The starting design is an 85-residue minibinder set against a Pseudanabaena nucleotidyl transferase of the AbiEii/AbiGii toxin family. All structures and binding effects described here come from computation, not measurement.

Target sequence: MQRQTISTILRNASVFDIKKWREVSLSNQPSNQNLPDSESVRRLFEMIKLQKIGDYLLVGGIAMLNYIEGRNTEDIDLVFDEGQISRVDGLEVISKDQDFCRAQFENIQIDLLLTNNKVFKYVLKNCSSRTSYADATDIAIASPVGLIILKLYALPSLYRQGQFDRATLYESDITQLLRKYPVTITEVLKPLKPPVLLGSDLEEVKNIFLDIQSRINKERDRFSKFQ

Starting binder sequence: DDDDLIEKLARLLLKILRKAGFIDDDMSDSSELVADRMARYIVRQIKSNKENPEDVLEEVLRNFADSADPDRRRRRSRRRWWYLL

Folding the sequences together gives this model.
């Protein structure tokens, strides 16, 4: 690389606020201060149950806590049918577009991944399990396959936009899930094939999954060597 | 296997980012992991049909610097679902 090109990149980078970047990078420490209010969460899921809303799925960081330790989040993330939003009393819409709705329930932020999106709909229909959270029982939650699909789906956009901190978090989530659960590349690629992801993005997702699997396999080879 | 290339590129990226003020000594563990992911992404982009490795590196560093700007990050992340998972 030419020295002038590198100098130009470094000059533009000098306006980068390193303290804010470090704050984001270090914010994933486990802490009860970074969890949503449990009574509000319980009332949310009781309202969903009262209205007999069956087509939803808990996803995101709270869903990760069902399977792994150390995930922090203050938000509740749900795959959700757009037509059922108005049936949840107390859910106030803040903003909404084609694939996403940001809402508030009491003092917690609710982020809705709308089933207008084919990947979110696929995960809702094919990748569900049941759990308890915040004293609410029989909650629909994404399976490990579903969580991996959603994070892989997001990764090409995150990388393209330079969001390497969040991409690193998502790859860590996928790695921890793959260490514990037998998820195949065939399963996760099925809902991501064209036209959902175009050729270069689909290849990127495939390479990321295989790279993670390779690193896990190398870890296991080192362990077996010491046995 | 590209592991040696990726490791060398990640070390170079750490040096570049530290010299530019993006990283200091008390960020070493998280910075190493991010630099590793940047290096892996760069290698994937070079292999995936990029004609000039220097253009890939410049684009990645530009996008990284832009994403680190709080004003640009808030504008870009609005109405984007992938930041929510």
């Amino acid at each position: 690389m030419q020295r002038q090109t590198i100098s130009t990149i470094l000059r533009n980078a000098s306006v980068f606020d390193i303290k804010k970047w470090r704050e984001v990078s270090l914010s994933n420490q486990p802490s009860n201060q970074n969890l949503p209010d449990s009574e509000s969460v319980r009332r949310l899921f009781e309202m969903i149950k009262l209205q007999k809303i069956g087509d939803y799925l808990l996803v995101g960081g709270i869903a990760m806590l069902n399977y792994i330790e150390g995930r922090n989040t203050e938000d509740i993330d749900l795959v959700f049918d757009e037509g059922q939003i108005s049936r949840v009393d107390g859910l106030e819409v803040i903003s909404k577009d084609q694939d996403f709705c940001r809402a508030q329930f009491e003092n917690i932020q609710i982020d809705l991944l709308l089933t207008n999106n084919k990947v979110f709909k696929y995960v809702l229909k094919n990748c569900s399990s049941r759990t308890s959270y915040a004293d609410a029982t029989d909650i629909a939650i994404a399976s490990p396959v579903g969580l991996i699909i959603l994070k892989l789906y997001a990764l090409p956009s995150l990388y393209r936009q330079g969001q390497f901190d969040r991409a690193t978090l998502y790859e860590s989530d996928i790695t921890q899930l793959l260490r514990k659960y037998p998820v195949t590349i065939t399963e996760v690629l099925k809902p991501l094939k064209p036209p959902v992801l175009l050729g270069s993005d689909l290849e990127e997702v495939k390479n990321i999954f295989l790279d993670i699997q390779s690193r896990i396999n190398k870890e296991r080879d080192r362990f077996s060597k010491f046995q | 296997d590209d592991d040696d290339l990726i490791e060398k590129l990640a070390r170079l990226l750490l040096k570049i980012l530290r010299k530019a003020g993006f990283i200091d000594d008390d960020m070493s563990d998280s910075s190493e992991l991010v630099a590793d992911r940047m290096a892996r992404y760069i290698v994937r982009q070079i292999k995936s049909n990029k004609e000039n490795p220097e253009d890939v590196l410049e684009e990645v560093l530009r996008n990284f610097a832009d994403s680190a700007d709080p004003d640009r990050r808030r504008r870009r992340s609005r109405r984007r679902w992938w930041y929510l998972l």

The binder's helices 2 and 3 gather around target F164, with helix 2 also running along target T168, E171, E204 and D211. Helix 1 and the following loop meet the target's N-terminal region. Beyond helix 4, the binder's tail, W81 to L85, lies in a largely hydrophobic site lined by target F100, L113, F120 and Y170. Mutations always refer to the binder, and each variant is built on the running best.

## Variant 1: F22→L and D26→E

For F22→L with D26→E, the model expects binding to hold about level. Both sit in the loop after helix 1. F22 packs on target F16, whereas the smaller leucine meets target A13, and neither acid at position 26 has a steady contact. The pose shifts, and binder F64 leaves target W21. The starting design remains the running best.

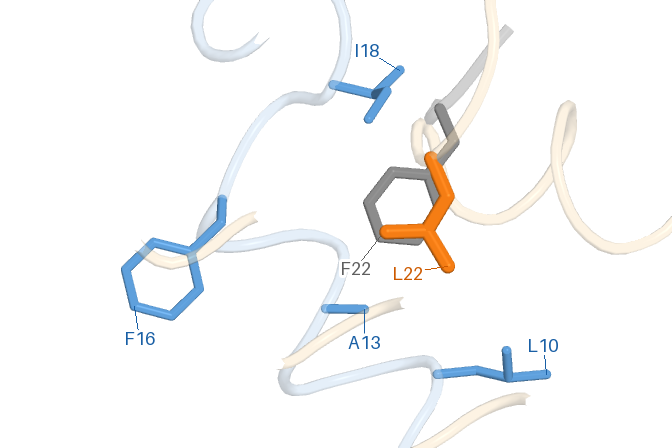
F22→L near target L10, A13, F16 and I18, with the old side chain gray, the new one orange and target residues blue. Here and below, any dashes link polar atoms that lie close in one sampled model; the discussion ignores those that don't recur across predictions.

## Variant 2: M27→Q and Q45→H

Judged against the running best, M27→Q with Q45→H greatly diminishes predicted binding. No reliable pose emerges, and the pair is dropped. Loop residue M27 originally packs on target W21, while Q45 in helix 2 only grazes target E204. A polar amide may suit the tryptophan ring less well than methionine does, though the histidine could also be responsible.

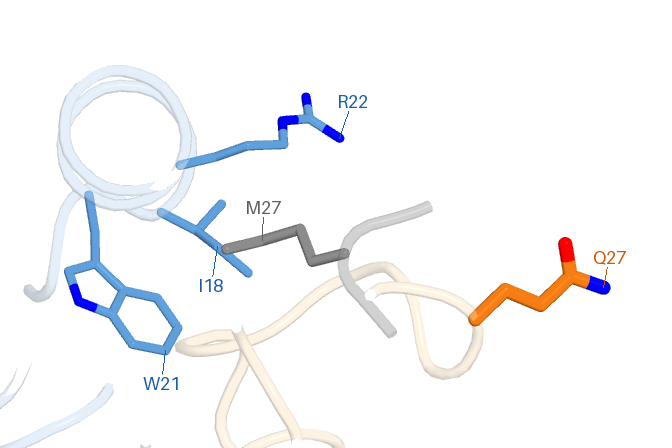
M27→Q, laid onto the earlier pose, with target I18, W21 and R22.

## Variant 3: R44→H and E54→R

For the R44→H, E54→R variant, the computed result is a large loss of binding. The model cannot place it with confidence, and it is discarded. In helix 2, R44 lies against target E204 and I208 and forms a salt bridge with E204. Histidine is shorter and mostly uncharged, so it probably cannot do the same. E54 in helix 3 has no stable contact to lose, but reversing its charge may still matter.

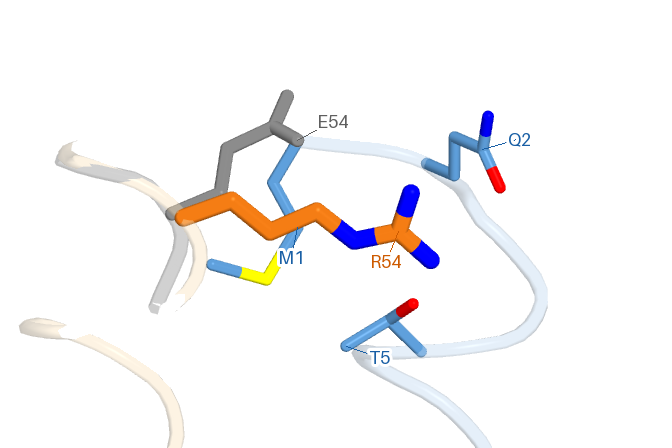
E54→R, laid onto the earlier pose, with target M1, Q2 and T5.

## Variant 4: V34→I

For V34→I, the model expects binding to rise. Valine at this helix 2 position packs on target F164 and D165, and isoleucine on D165 and T168. Binder L57 also gains contact with target I6. The extra carbon plausibly fills the space against the target helix better while keeping a branched, nonpolar shape. This variant becomes the running best.

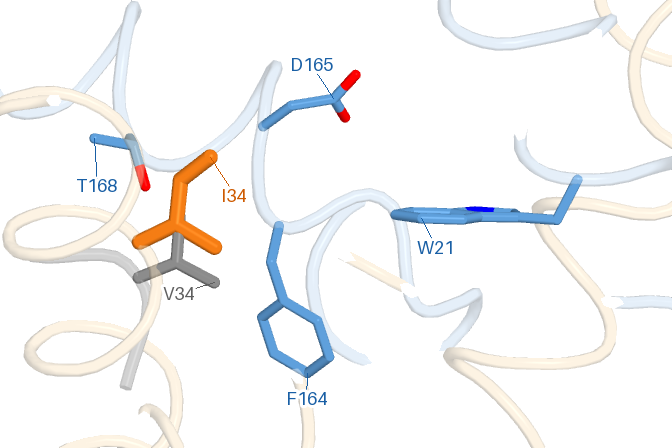
V34→I with target W21, F164, D165 and T168.

## Variant 5: I16→L and R76→W

Relative to the running best, I16→L with R76→W leaves predicted binding essentially unchanged. In helix 1, residue 16 trades target L10 for I6, one aliphatic partner for another. In helix 4, R76 hydrogen-bonds to target Q161, including its backbone. Tryptophan gives up the backbone bond, still bonds to Q161 and packs on Q161 and Q163. The exchanges may simply balance, and neither is kept.

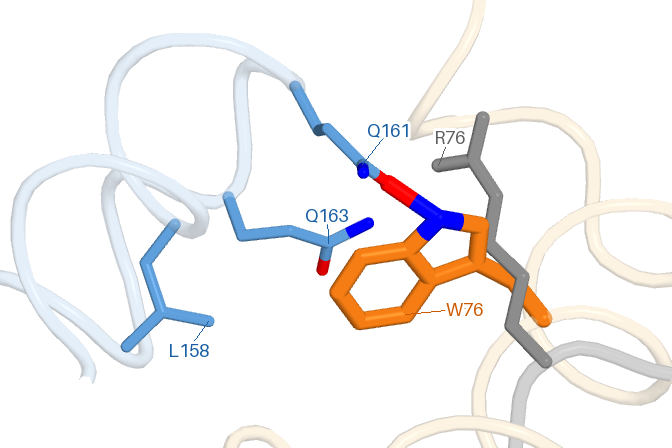
R76→W with target L158, Q161 and Q163.

## Variant 6: G21→E and L61→E

With G21→E and L61→E, the modelled result is a loss of binding. Loop residue G21 only brushes target I18, L61 in helix 3 has no steady contact, and neither glutamate finds a partner. The pose moves: binder M38 reaches target A13, and binder Y41 and I42 reach target I9, while binder I16, L57 and E58 lose their hold on target L10, I6 and I9. The effect may be indirect, since replacing a flexible glycine or charging a hydrophobic position can disturb the binder's fold. The pair is set aside.

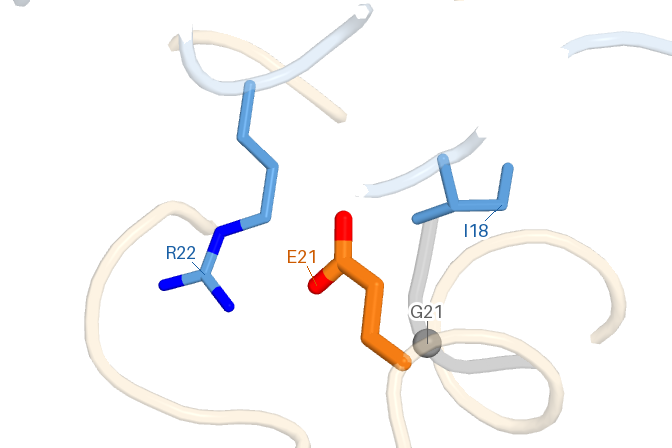
G21→E with target I18 and R22.

## Variant 7: P70→L and W82→M

For P70→L with W82→M, the model expects binding to fall. In this comparison, neither helix 4 residue at position 70 engages the target. In the tail, W82 now only skims target A154, and methionine only skims target F100. The pose shifts, adding packing on target F164 and S95 but losing it on R215, I6 and I9, and bringing binder D71 near the like charge of target D165. That rearrangement may explain the loss, but it cannot be assigned to either mutation. Neither is carried forward.

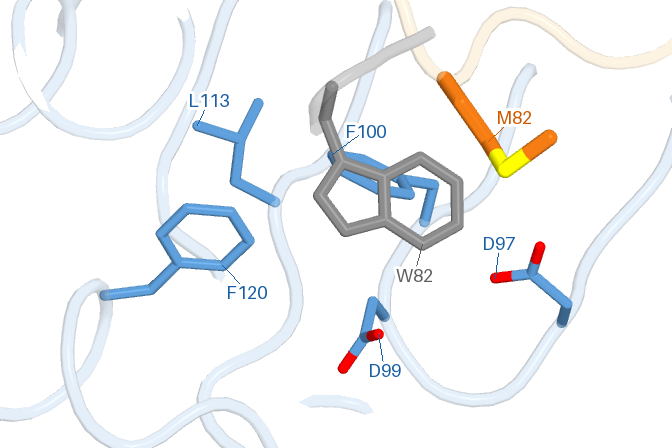
W82→M with target D97, D99, F100, L113 and F120.

## Variant 8: R44→H and D55→E

Set against the running best, R44→H with D55→E sharply reduces predicted binding. No dependable pose is found, and the variant is dropped. D55→E is a conservative change at a helix 3 position without steady contact. Histidine 44 has now fared badly with different partners, which points to the loss of arginine's salt bridge to target E204 and its packing there.

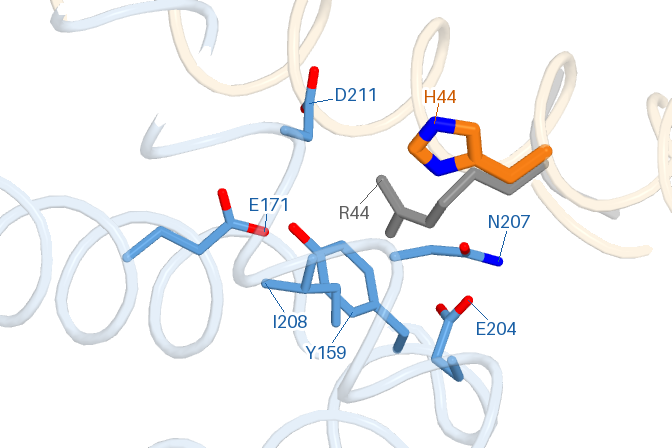
R44→H, laid onto the earlier pose, with target Y159, E171, E204, N207, I208 and D211.

## Variant 9: L57→V and A68→L

For the L57→V, A68→L variant, predicted binding is about at parity with the running best. Both lie in helix 3. Shortening L57 gives up packing on target I6 for a glancing touch on I9. Enlarging A68 turns a marginal approach to target K20 and W21 into packing on W21, and binder Y83 gains target R166. Hydrophobic contact gained at one end of the helix may offset that lost at the other. The running best stands.

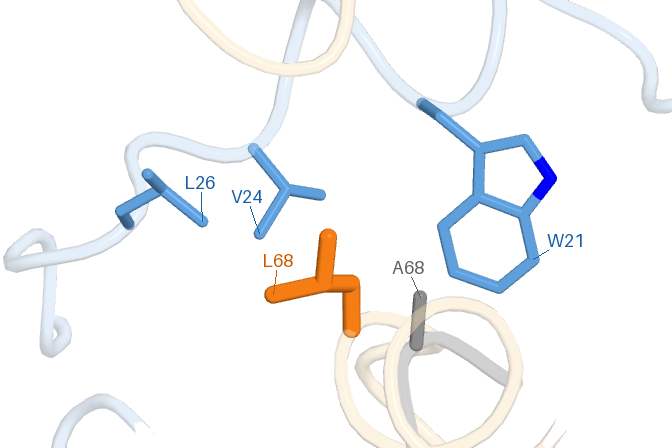
A68→L with target W21, V24 and L26.

## Variant 10: R40→K and R73→H

For R40→K with R73→H, the model expects binding to fall steeply. The complex has no trustworthy pose, and the pair is discarded. R40 in helix 2 forms a salt bridge with target D211 and packs on target R215 despite their like charges. R73 in helix 4 pairs with target D165. Lysine keeps the charge but lacks arginine's flat guanidinium group, while histidine largely gives up the charge, so either could be costly.

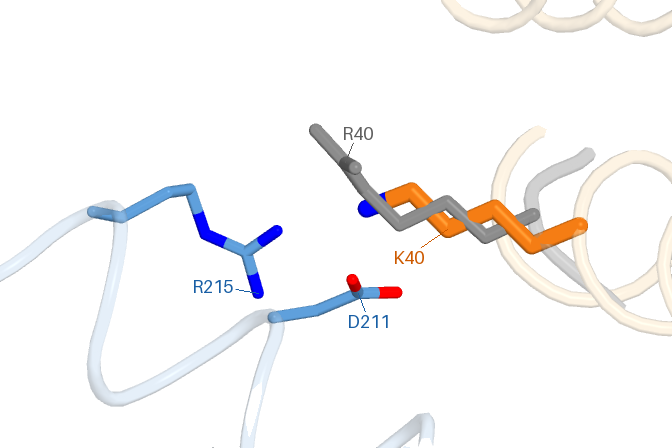
R40→K with target D211 and R215.

## Variant 11: R37→V and W82→L

Judged against the running best, R37→V with W82→L confers improved predicted binding. In helix 2, valine keeps R37's packing on target T168 and E171, losing the salt bridge to E171 but also the nearby like charge of target R215. In the tail, where W82 scarcely meets target A154, leucine packs on A154 and S157, and its backbone hydrogen-bonds to target Y170.

Elsewhere, binder R44 gains a hydrogen bond to target Y159, binder Y83 packs on target R166, and binder L33 leaves target T168. Less repulsion and a better seated tail are both plausible causes. Both mutations enter the running best.

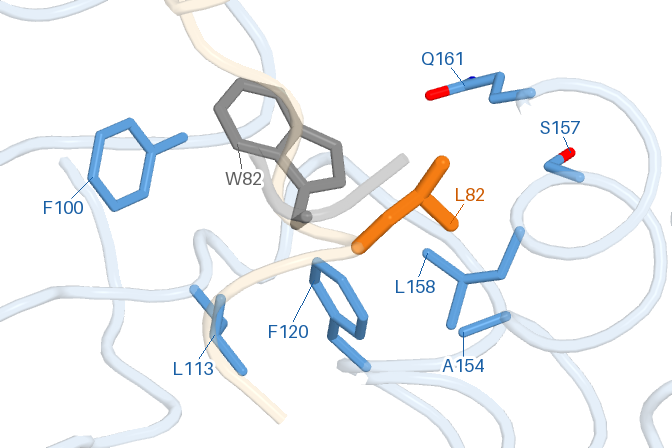
W82→L with target F100, L113, F120, A154, S157, L158 and Q161.

## Variant 12: R40→I and P70→V

With R40→I and P70→V, the computed result is a large loss of binding. The pose is too uncertain to interpret, and neither mutation is kept. Isoleucine cannot replace R40's salt bridge to target D211, and P70 in this running best packs on target V24. Since lysine also fared badly, position 40 may need arginine's reach and shape as well as its charge, although neither replacement was tested alone.

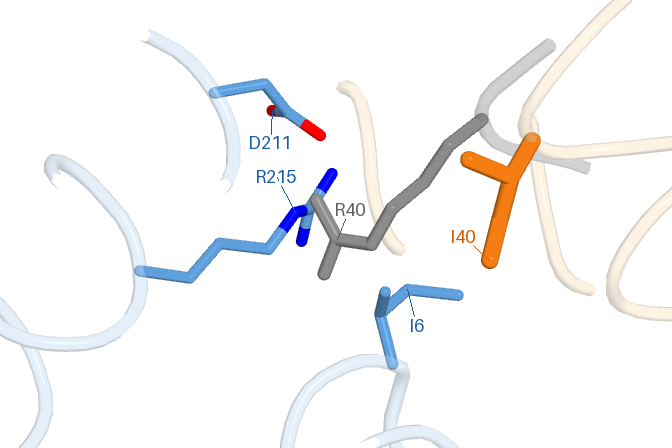
R40→I with target I6, D211 and R215.

## Variant 13: E58→M

For E58→M, the model expects binding to stay about the same. In helix 3, glutamate packs on target Q4 and I9, and methionine on T5, I6 and I9. The more hydrophobic side chain looks suited to these isoleucines, but the contacts do not explain why it brings no clear gain. E58 stays.

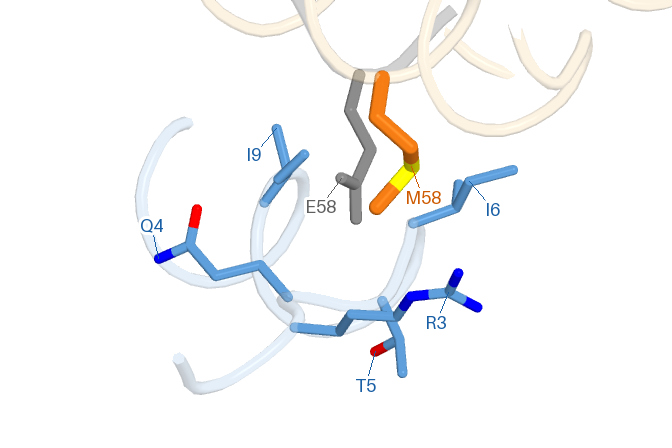
E58→M with target R3, Q4, T5, I6 and I9.

## Variant 14: Y83→F

Compared with the running best, Y83→F makes little difference to predicted binding. Removing this tail residue's hydroxyl costs the hydrogen bond to target Q161. The ring still packs on target Q163 and R166 and adds L158, while the backbone hydrogen bond moves from R166 to Y170. As the pose shifts, binder W81 loses target F120 and Y153, and binder L82 loses target A154. The hydroxyl appears dispensable, but Y83 is retained.

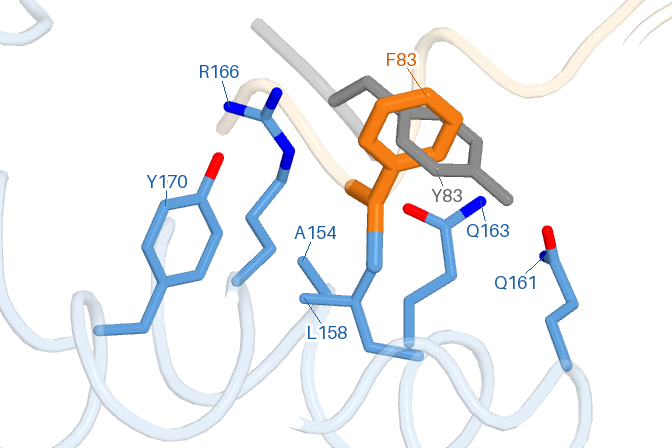
Y83→F with target A154, L158, Q161, Q163, R166 and Y170.

## Variant 15: F64→Y and L84→S

For the F64→Y, L84→S variant, the predicted result is a gain in binding. In helix 3, tyrosine preserves the packing on target F164 and adds a hydrogen bond to target D165. In the tail, L84 packs on target F100 and D111, whereas serine leaves F100 and hydrogen-bonds to D111. Binder R44 loses its bond to target Y159. Each new hydroxyl serves a carboxylate, a likely source of the gain, though their shares are unknown. Both are carried forward.

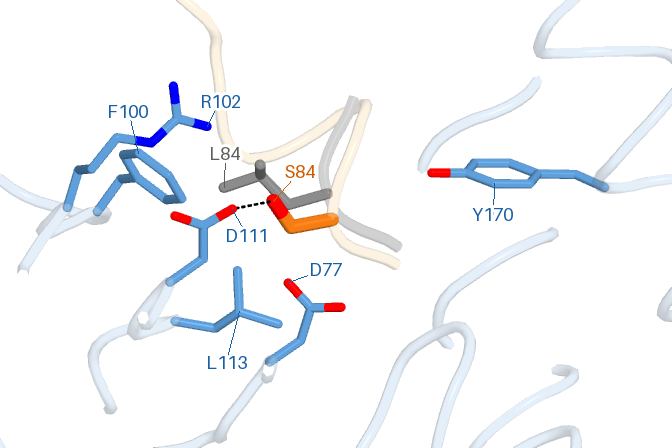
L84→S with target D77, F100, R102, D111, L113 and Y170.

## The overall best design

The best design combines V34→I, R37→V, F64→Y, W82→L and L84→S. It is predicted to bind far better than the start, and its interface is modelled with confidence.

Final binder sequence: DDDDLIEKLARLLLKILRKAGFIDDDMSDSSELIADVMARYIVRQIKSNKENPEDVLEEVLRNYADSADPDRRRRRSRRRWLYSL

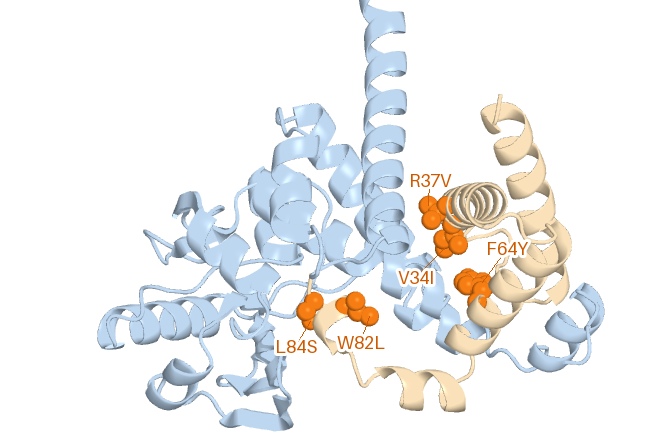
The whole final complex, with the target pale blue, the binder pale orange and side chains that differ from the start as orange spheres.

## What this target wants

The predictions favor close packing around target F164 by binder I34, M38, Y41, V60 and Y64, with a small nonpolar residue at binder 37 against target T168 and E171. In the tail, they favor aromatic rings at binder 81 and 83 and leucines at 82 and 85. They also favor hydroxyls at binder 64 and 84, facing target D165 and D111, and arginines at binder 40 and 44, facing target D211 and E204. Of the retained mutations, only V34→I has support on its own.

The predictions argue against replacing either of those arginines. More tentatively, because the mutations came in pairs, they discourage glutamine at binder 27, glutamate at 21 or 61, and replacing binder P70 or R73. Extra hydrophobic contact, as at binder 58, does not by itself raise predicted binding.